How can a small helical protein grip a surface where exposed nonpolar side chains lie among acidic ones? This site on tail protein X from Alphaproteobacteria poses that problem: covering nonpolar atoms is generally favorable, but taking water from a carboxylate is costly. All structures and outcomes here are computed, not measured.

Target sequence: MLRYLTRDGDMIDAIAWAHYGRTAGATEAILAANPDLEARGPKLPAGIEILLPELAPAGVAVRQVRLWD

Starting minibinder, 80 residues: MIDELIKKIFKKLKKYLKKLIKKLGVKSPKSKKLAEEWFDFWFEREVEEPVRKNPENAKEAIEEFKNRIEFIIKLLKKKQ

Predicted structure:
């Protein structure tokens, strides 16, 4: 499991995109792996250590390809 | 005209947010403020952008946005 130290101005969806190549499912997984992270909002201050969980490919989603995936 | 569609969607989803906050019992002003922040952030990225590219995306974008908002509000309720 990778750890990422945030910088001022980081956005959780941008972190998800940079590390996983997607936001759908990835943002949710990051929030689930990091208790209380949702309490900091979508725009993160510097100095937050975020656990980046291992994700299965988008096949975990049972729905068809979505326009934002 | 696309701007008017986006404004209409925003107002409709904002009403949905307020109903959901009441329904799920989110009481803390901090949690409500956070819900608004997540709402604004995801609306721009998950609804406004796809609809601007093609207004036909609106129905699916709205449904997926509702699922995401419900997810975050449930997390915020657990922490209040």
């Amino acid at each position: 499991m990778l750890r990422y130290l945030t910088r001022d101005g980081d956005m959780i969806d941008a972190i998800a995109w940079a590390h996983y190549g997607r936001t759908a499912g990835a943002t949710e997984a990051i929030l689930a792996a990091n208790p209380d992270l949702e309490a900091r909002g979508p725009k993160l201050p510097a100095g937050i250590e975020i656990l980046l969980p291992e994700l299965a490919p988008a096949g975990v989603a049972v729905r068809q390809v979505r326009l934002w995936d | 005209m696309i701007d008017e569609l986006i404004k209409k969607i925003f107002k409709k989803l904002k009403k949905y947010l307020k109903k959901l906050i009441k329904k799920l019992g989110v009481k803390s002003p901090k949690s409500k403020k956070l819900a608004e922040e997540w709402f604004d952030f995801w609306f721009e990225r998950e609804v406004e952008e796809p609809v601007r590219k093609n207004p036909e995306n609106a129905k699916e974008a709205i449904e997926e946005f509702k699922n995401r908002i419900e997810f975050i509000i449930k997390l915020l309720k657990k922490k209040q």

The binder's second and third helices face the target. Each step alters the working design, the best one so far.

Problem 1. What happens with serine in place of Glu37, tyrosine in place of Trp38 and asparagine in place of Arg45, all on binder helix 2?

Solution. The prediction is essentially unchanged, so the starting design stays. Tryptophan lies against target Ile12, Leu31, Glu38, Gly41 and Pro42, hydrogen bonding to the Glu38 backbone. Tyrosine loses the first two but adds a bond to the Gly41 backbone, possibly an even trade. The other two replaced residues only graze the target to begin with.

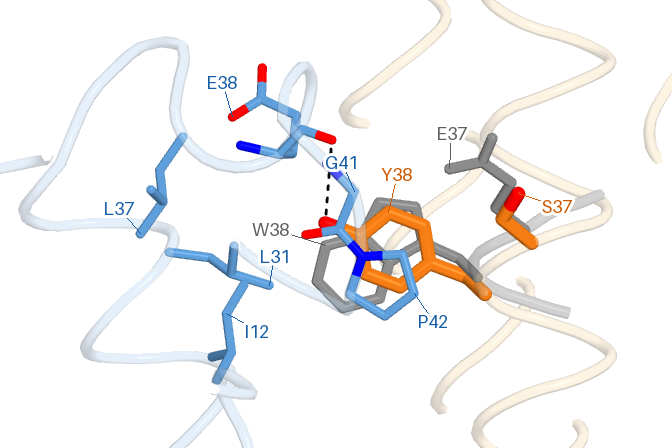
Tyrosine in place of Trp38 and serine in place of Glu37, old side chains gray and new orange, with target residues including Glu38, Gly41 and Pro42 in blue. Throughout, dashed lines are the polar contacts of just the one model drawn; only those that persist from model to model count as bonds in the text.

Problem 2. Does valine in place of Asn57, in a binder loop, matter?

Solution. It comes out level in the prediction and is not kept. Neither the amide nor the nonpolar branch makes lasting contact with the target.

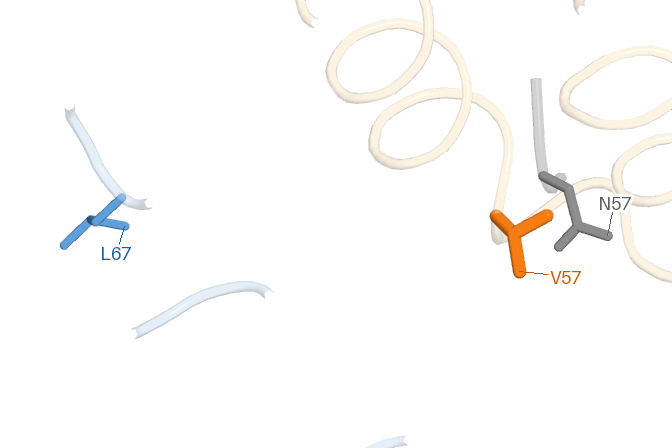
Valine in place of Asn57, with target Leu67.

Problem 3. How does the binder fare with tyrosine in place of Trp38 and, on helix 3, serine in place of Glu63 and arginine in place of Lys79?

Solution. This is a predicted gain, and all three enter the working design. Tyrosine again bonds to the backbone of target Glu38 and Gly41. Where lysine forms a salt bridge with target Asp36, arginine's broader charged group bridges both Asp36 and Glu38. Binder position 63 stays off the interface, while binder Arg45 settles against target Met11. The added polar bonds may help, but no replacement can be credited alone.

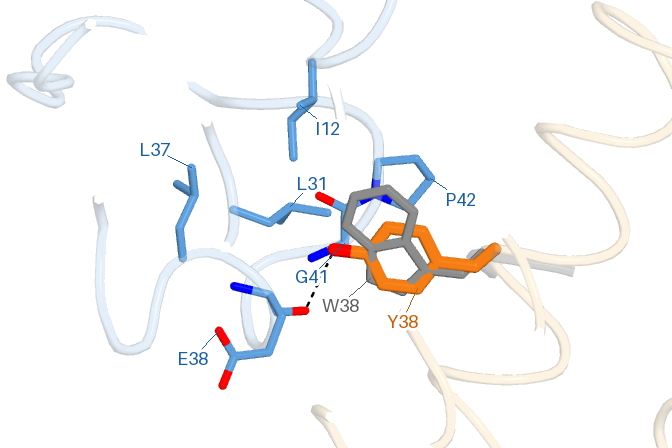
Tyrosine in place of Trp38, with target Ile12, Leu31, Glu38, Gly41 and Pro42.

Problem 4. What follows from leucine in place of Lys32 and asparagine in place of Arg45 on helix 2, with isoleucine in place of Arg68 on helix 3?

Solution. The predicted loss is large, and the set is discarded. No reliable complex emerges, so only the old contacts offer clues. Binder Arg45 now pairs with target Asp13, and binder Arg68 pairs with target Glu28 and bonds to the Thr23 backbone; binder Lys32 has no steady partner. Removing both salt bridges together may leave those acids poorly compensated.

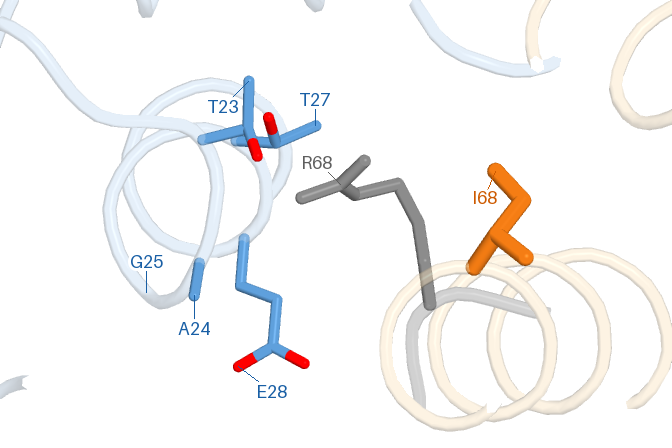
Isoleucine in place of Arg68, with target Thr23, Thr27 and Glu28.

Problem 5. What does leucine in place of Glu4, on binder helix 1, do?

Solution. Predicted binding hardly moves, and glutamate stays. Neither side chain engages the target.

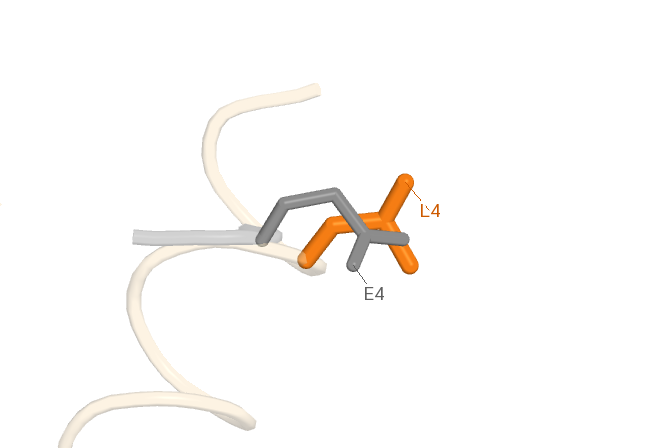
Leucine in place of Glu4, with no target residue near enough to show.

Problem 6. What is the effect of phenylalanine in place of Trp42 on helix 2, with threonine in place of Arg68?

Solution. The pair outperforms the working design in silico and is carried forward. Tryptophan only brushes the target, whereas phenylalanine rests on target Ile12, Asp13 and Thr27. Threonine exchanges arginine's salt bridge with target Glu28 for a hydrogen bond. Binder Ile72 and Leu75 also reach target Leu31, and binder Leu76 meets target Glu38, suggesting that the smaller side chains together let the helices sit closer.

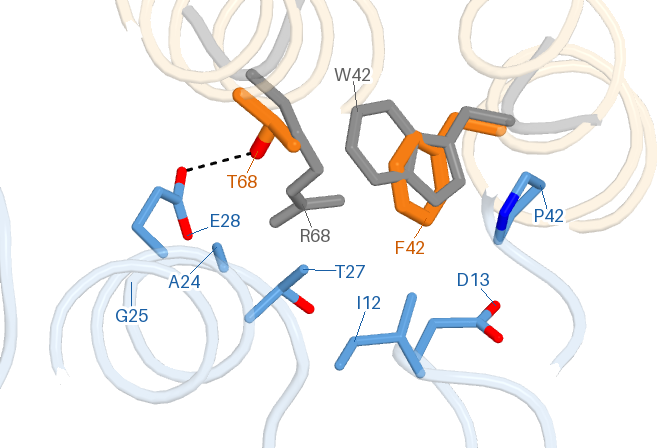
Threonine in place of Arg68 and phenylalanine in place of Trp42, with target Ile12, Asp13, Thr27 and Glu28.

Problem 7. Does methionine in place of Lys66, on binder helix 3, change anything?

Solution. It is expected to enhance affinity and is kept. Neither residue holds a steady contact with the target. Binder Tyr38 newly touches target Ile12, but the contacts do not clearly explain the result.

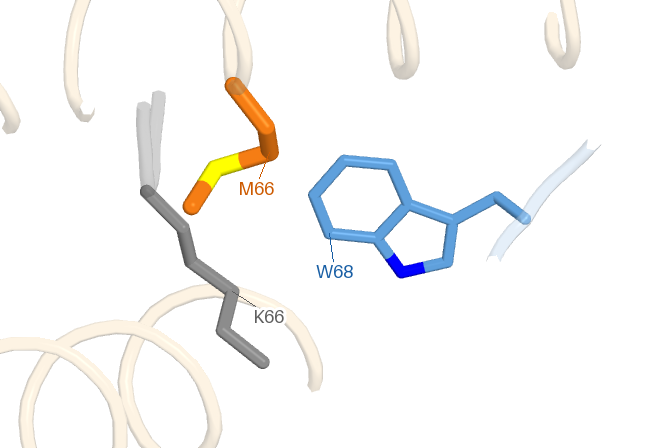
Methionine in place of Lys66, with target Trp68.

Problem 8. What comes of alanine in place of Phe41 on helix 2, with valine in place of Ile62 and lysine in place of Asn67 on helix 3?

Solution. The variant comes out behind in the prediction and is dropped. The phenylalanine ring spans target Met11, Pro42 and Lys43, while alanine reaches only the proline. Binder Phe42 shifts from target Ile12 to Met11, and binder Glu46 loses a hydrogen bond to target Thr23. Since binder positions 62 and 67 make little or no contact, lost ring packing is the likeliest cause, though it is not isolated.

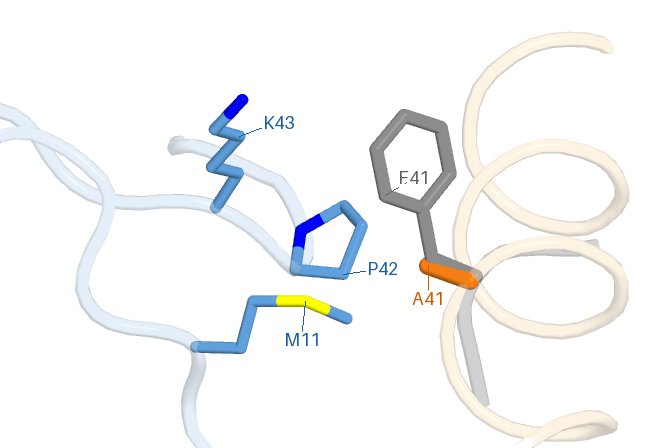
Alanine in place of Phe41, with target Met11, Pro42 and Lys43.

Problem 9. How does the design respond to glutamine in place of Glu46 on helix 2, plus aspartate in place of Glu64 and methionine in place of Ile69 on helix 3?

Solution. The combination is predicted to be advantageous and joins the working design. Binder Glu46 holds a negative charge near target Asp13; neutral glutamine hydrogen bonds to that acid while still lying against target Thr23. Either acid at binder position 64 rests on target Ala24, and position 69 has no steady contact. Relief of repulsion plausibly contributes, although the three replacements arrive together.

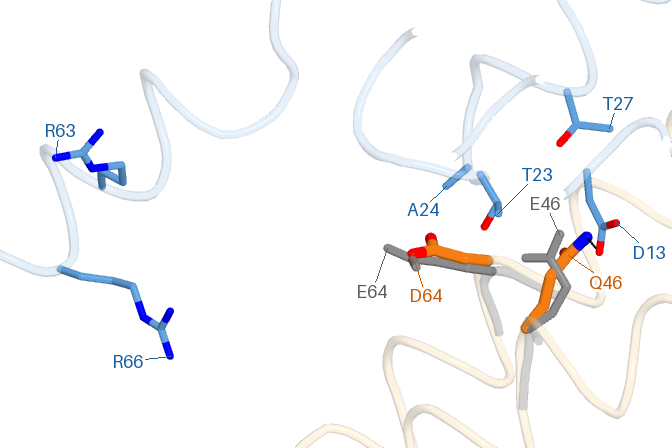
Glutamine in place of Glu46 and aspartate in place of Glu64, with target Asp13, Thr23 and Ala24.

Problem 10. What about proline in place of the binder's Tyr38?

Solution. It is expected to reduce affinity sharply and is rejected. The model finds no dependable binding arrangement. Proline cannot supply tyrosine's hydrogen bonds to the backbone of target Glu38 and Gly41, and, lacking an amide hydrogen, it may also distort helix 2.

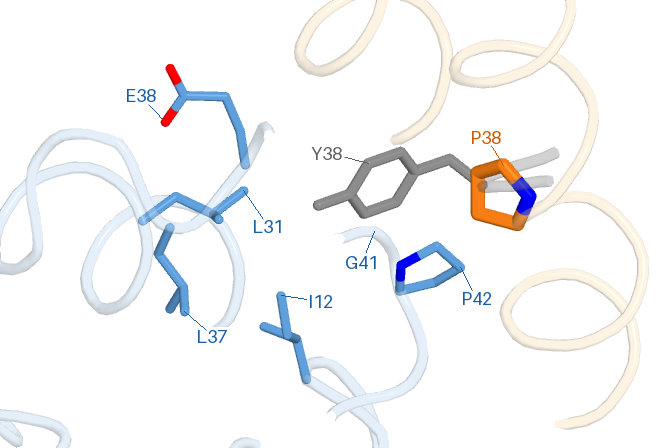
Proline in place of Tyr38, overlaid on the earlier pose, with target Glu38, Gly41 and Pro42.

Problem 11. What happens with lysine back in place of the binder's Arg79?

Solution. The replacement is predicted to be tolerated, without benefit, so arginine stays. Arginine forms salt bridges with target Asp36 and Glu38, which lysine here only skims. Those bridges apparently add little, perhaps because water competes for the charges, which cautions against crediting arginine for step 3.

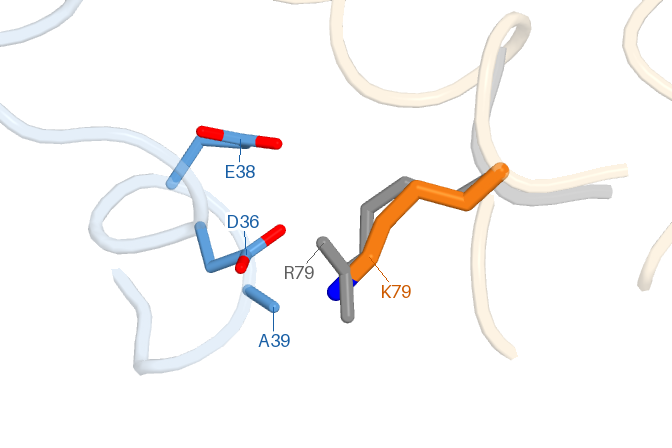
Lysine in place of Arg79, with target Asp36, Glu38 and Ala39.

Problem 12. What results from isoleucine in place of both Glu37 on binder helix 2 and Leu75 on helix 3?

Solution. The designs roughly tie in silico, and neither replacement is kept. Either side chain at binder position 37 leans on target Pro42. At position 75, isoleucine keeps leucine's contact with target Glu38 but loses Leu31, which binder Phe71 and Ile72 may cover well enough.

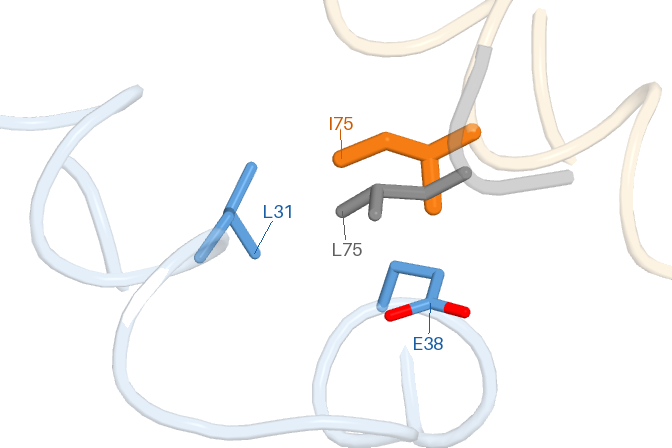
Isoleucine in place of Leu75, the old binder overlaid on the new pose, with target Leu31 and Glu38.

Problem 13. How does the binder do with phenylalanine in place of Arg45, lysine in place of Gln46 and asparagine in place of Thr68?

Solution. It underperforms badly in silico, so the working design stands. Phenylalanine lies on target Met11 and Asp13 without arginine's salt bridge, and lysine bonds to target Thr23 instead of Asp13. Asparagine touches target Glu28 but lacks threonine's hydrogen bond. Both acids thus remain covered while losing polar partners, a plausible shared cause.

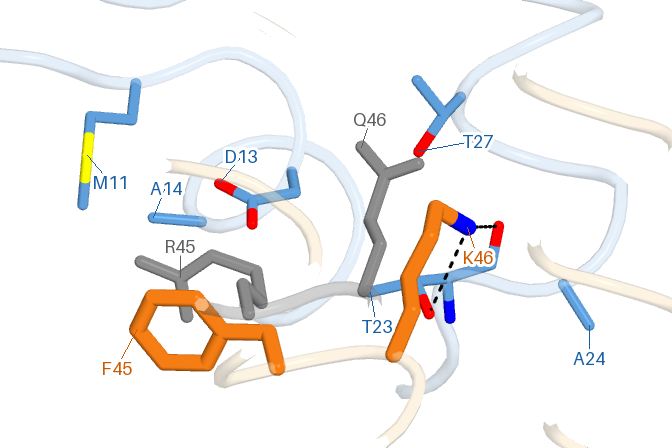
Phenylalanine in place of Arg45 and lysine in place of Gln46, with target Met11, Asp13 and Thr23.

Problem 14. What follows from methionine in place of Tyr38, with tyrosine in place of Phe71 and asparagine in place of Leu75 on helix 3?

Solution. The set is predicted to be severely damaging and is left behind. No trustworthy complex is modelled. In the working design, Phe71 and Leu75 both cover target Leu31, so polar groups there may suit it poorly. Methionine also removes the hydroxyl available to the target backbone. The individual costs cannot be separated.

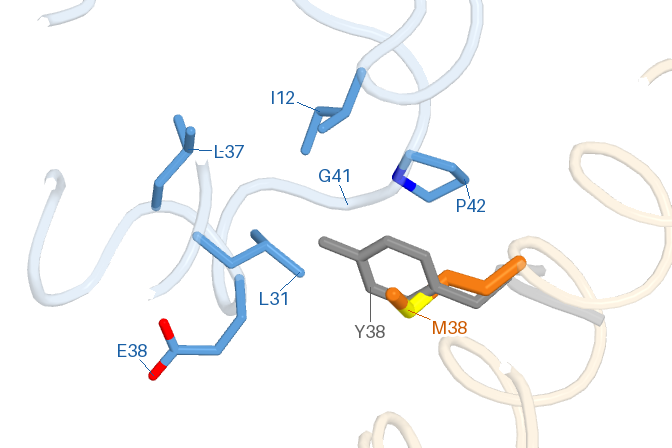
Methionine in place of Tyr38, overlaid on the earlier pose, with target Leu31, Glu38 and Gly41.

Problem 15. What if the binder carries alanine in place of Arg45, aspartate in place of Asn67 and lysine in place of Ile72?

Solution. It comes out far behind in the prediction and is not adopted. Its placement is uncertain, but each replacement could hurt. Alanine removes the salt bridge to target Asp13, aspartate adds negative charge near target Glu28, and lysine puts a charge where isoleucine meets target Leu31.

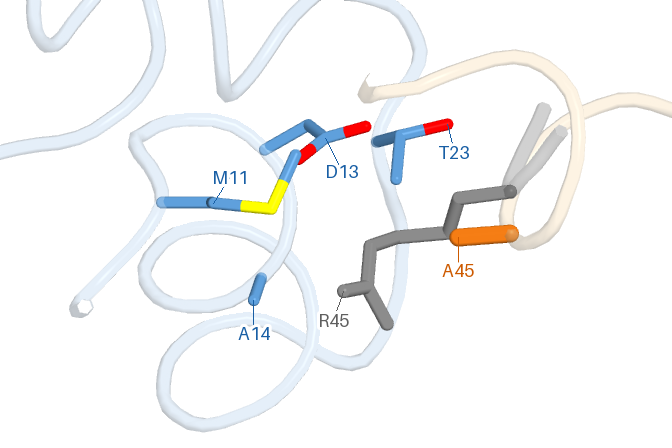
Alanine in place of Arg45, overlaid on the earlier pose, with target Met11, Asp13 and Ala14.

Problem 16. How does glutamate in place of the binder's Thr68 compare?

Solution. Expected affinity is about the same, and threonine remains. Both residues lie against target Thr27 and Glu28, but the hydrogen bond moves from Glu28 to Thr27. That bond may offset the repulsion between the neighboring carboxylates.

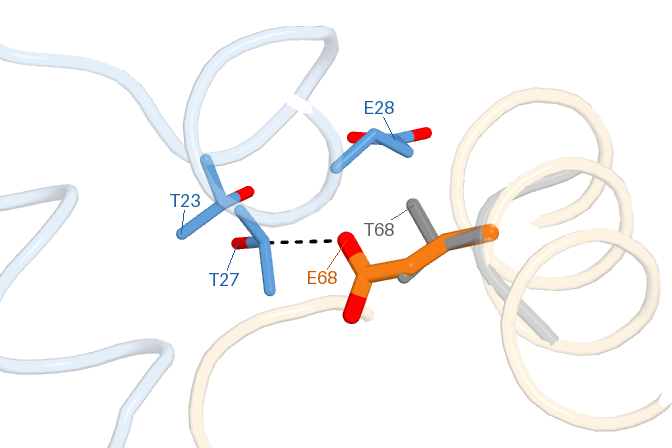
Glutamate in place of Thr68, with target Thr23, Thr27 and Glu28.

Problem 17. What does methionine in place of the binder's Tyr38 do alone?

Solution. It gives a predicted loss, so tyrosine is retained. Methionine still covers target Glu38, Gly41 and Pro42 but makes neither backbone hydrogen bond, suggesting that those bonds or the flat ring matter. The loss is milder than in step 14, implicating the replacements at binder position 71, 75 or both.

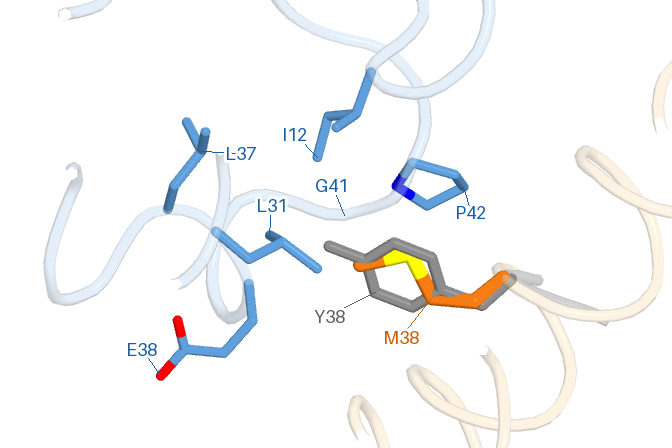
Methionine in place of Tyr38, with target Glu38, Gly41 and Pro42.

The best design is the one from step 9, which comes out far ahead of the start in the prediction and has a confidently modelled interface. It carries Tyr38, Phe42, Gln46, Ser63, Asp64, Met66, Thr68, Met69 and Arg79.

Final sequence: MIDELIKKIFKKLKKYLKKLIKKLGVKSPKSKKLAEEYFDFFFERQVEEPVRKNPENAKEAISDFMNTMEFIIKLLKKRQ

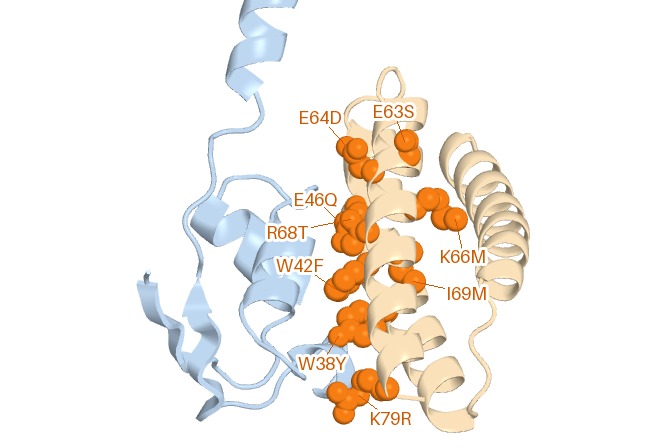
The final complex, target pale blue and binder pale orange, with side chains that differ from the start as orange spheres.

On binder helix 2, the predictions favor an aromatic hydrogen bond donor at position 38, facing the backbone of target Glu38 and Gly41, and phenylalanines at 41 and 42 over target Met11, Thr27 and Pro42. Target Asp13 appears best served by arginine at binder position 45 and a neutral amide at 46. On helix 3, they favor a side chain at 68 that hydrogen bonds to target Thr27 or Glu28, and nonpolar residues at 71, 72 and 75 around target Leu31. Much of this rests on grouped replacements. Binder position 79 accepts lysine or arginine, and methionine at 66 is favored for unclear reasons.

The predictions argue against proline or methionine at binder position 38 and, less directly, against removing the ring at 41, bringing polar groups to target Leu31, or covering target Asp13 and Glu28 while stripping both of their polar partners.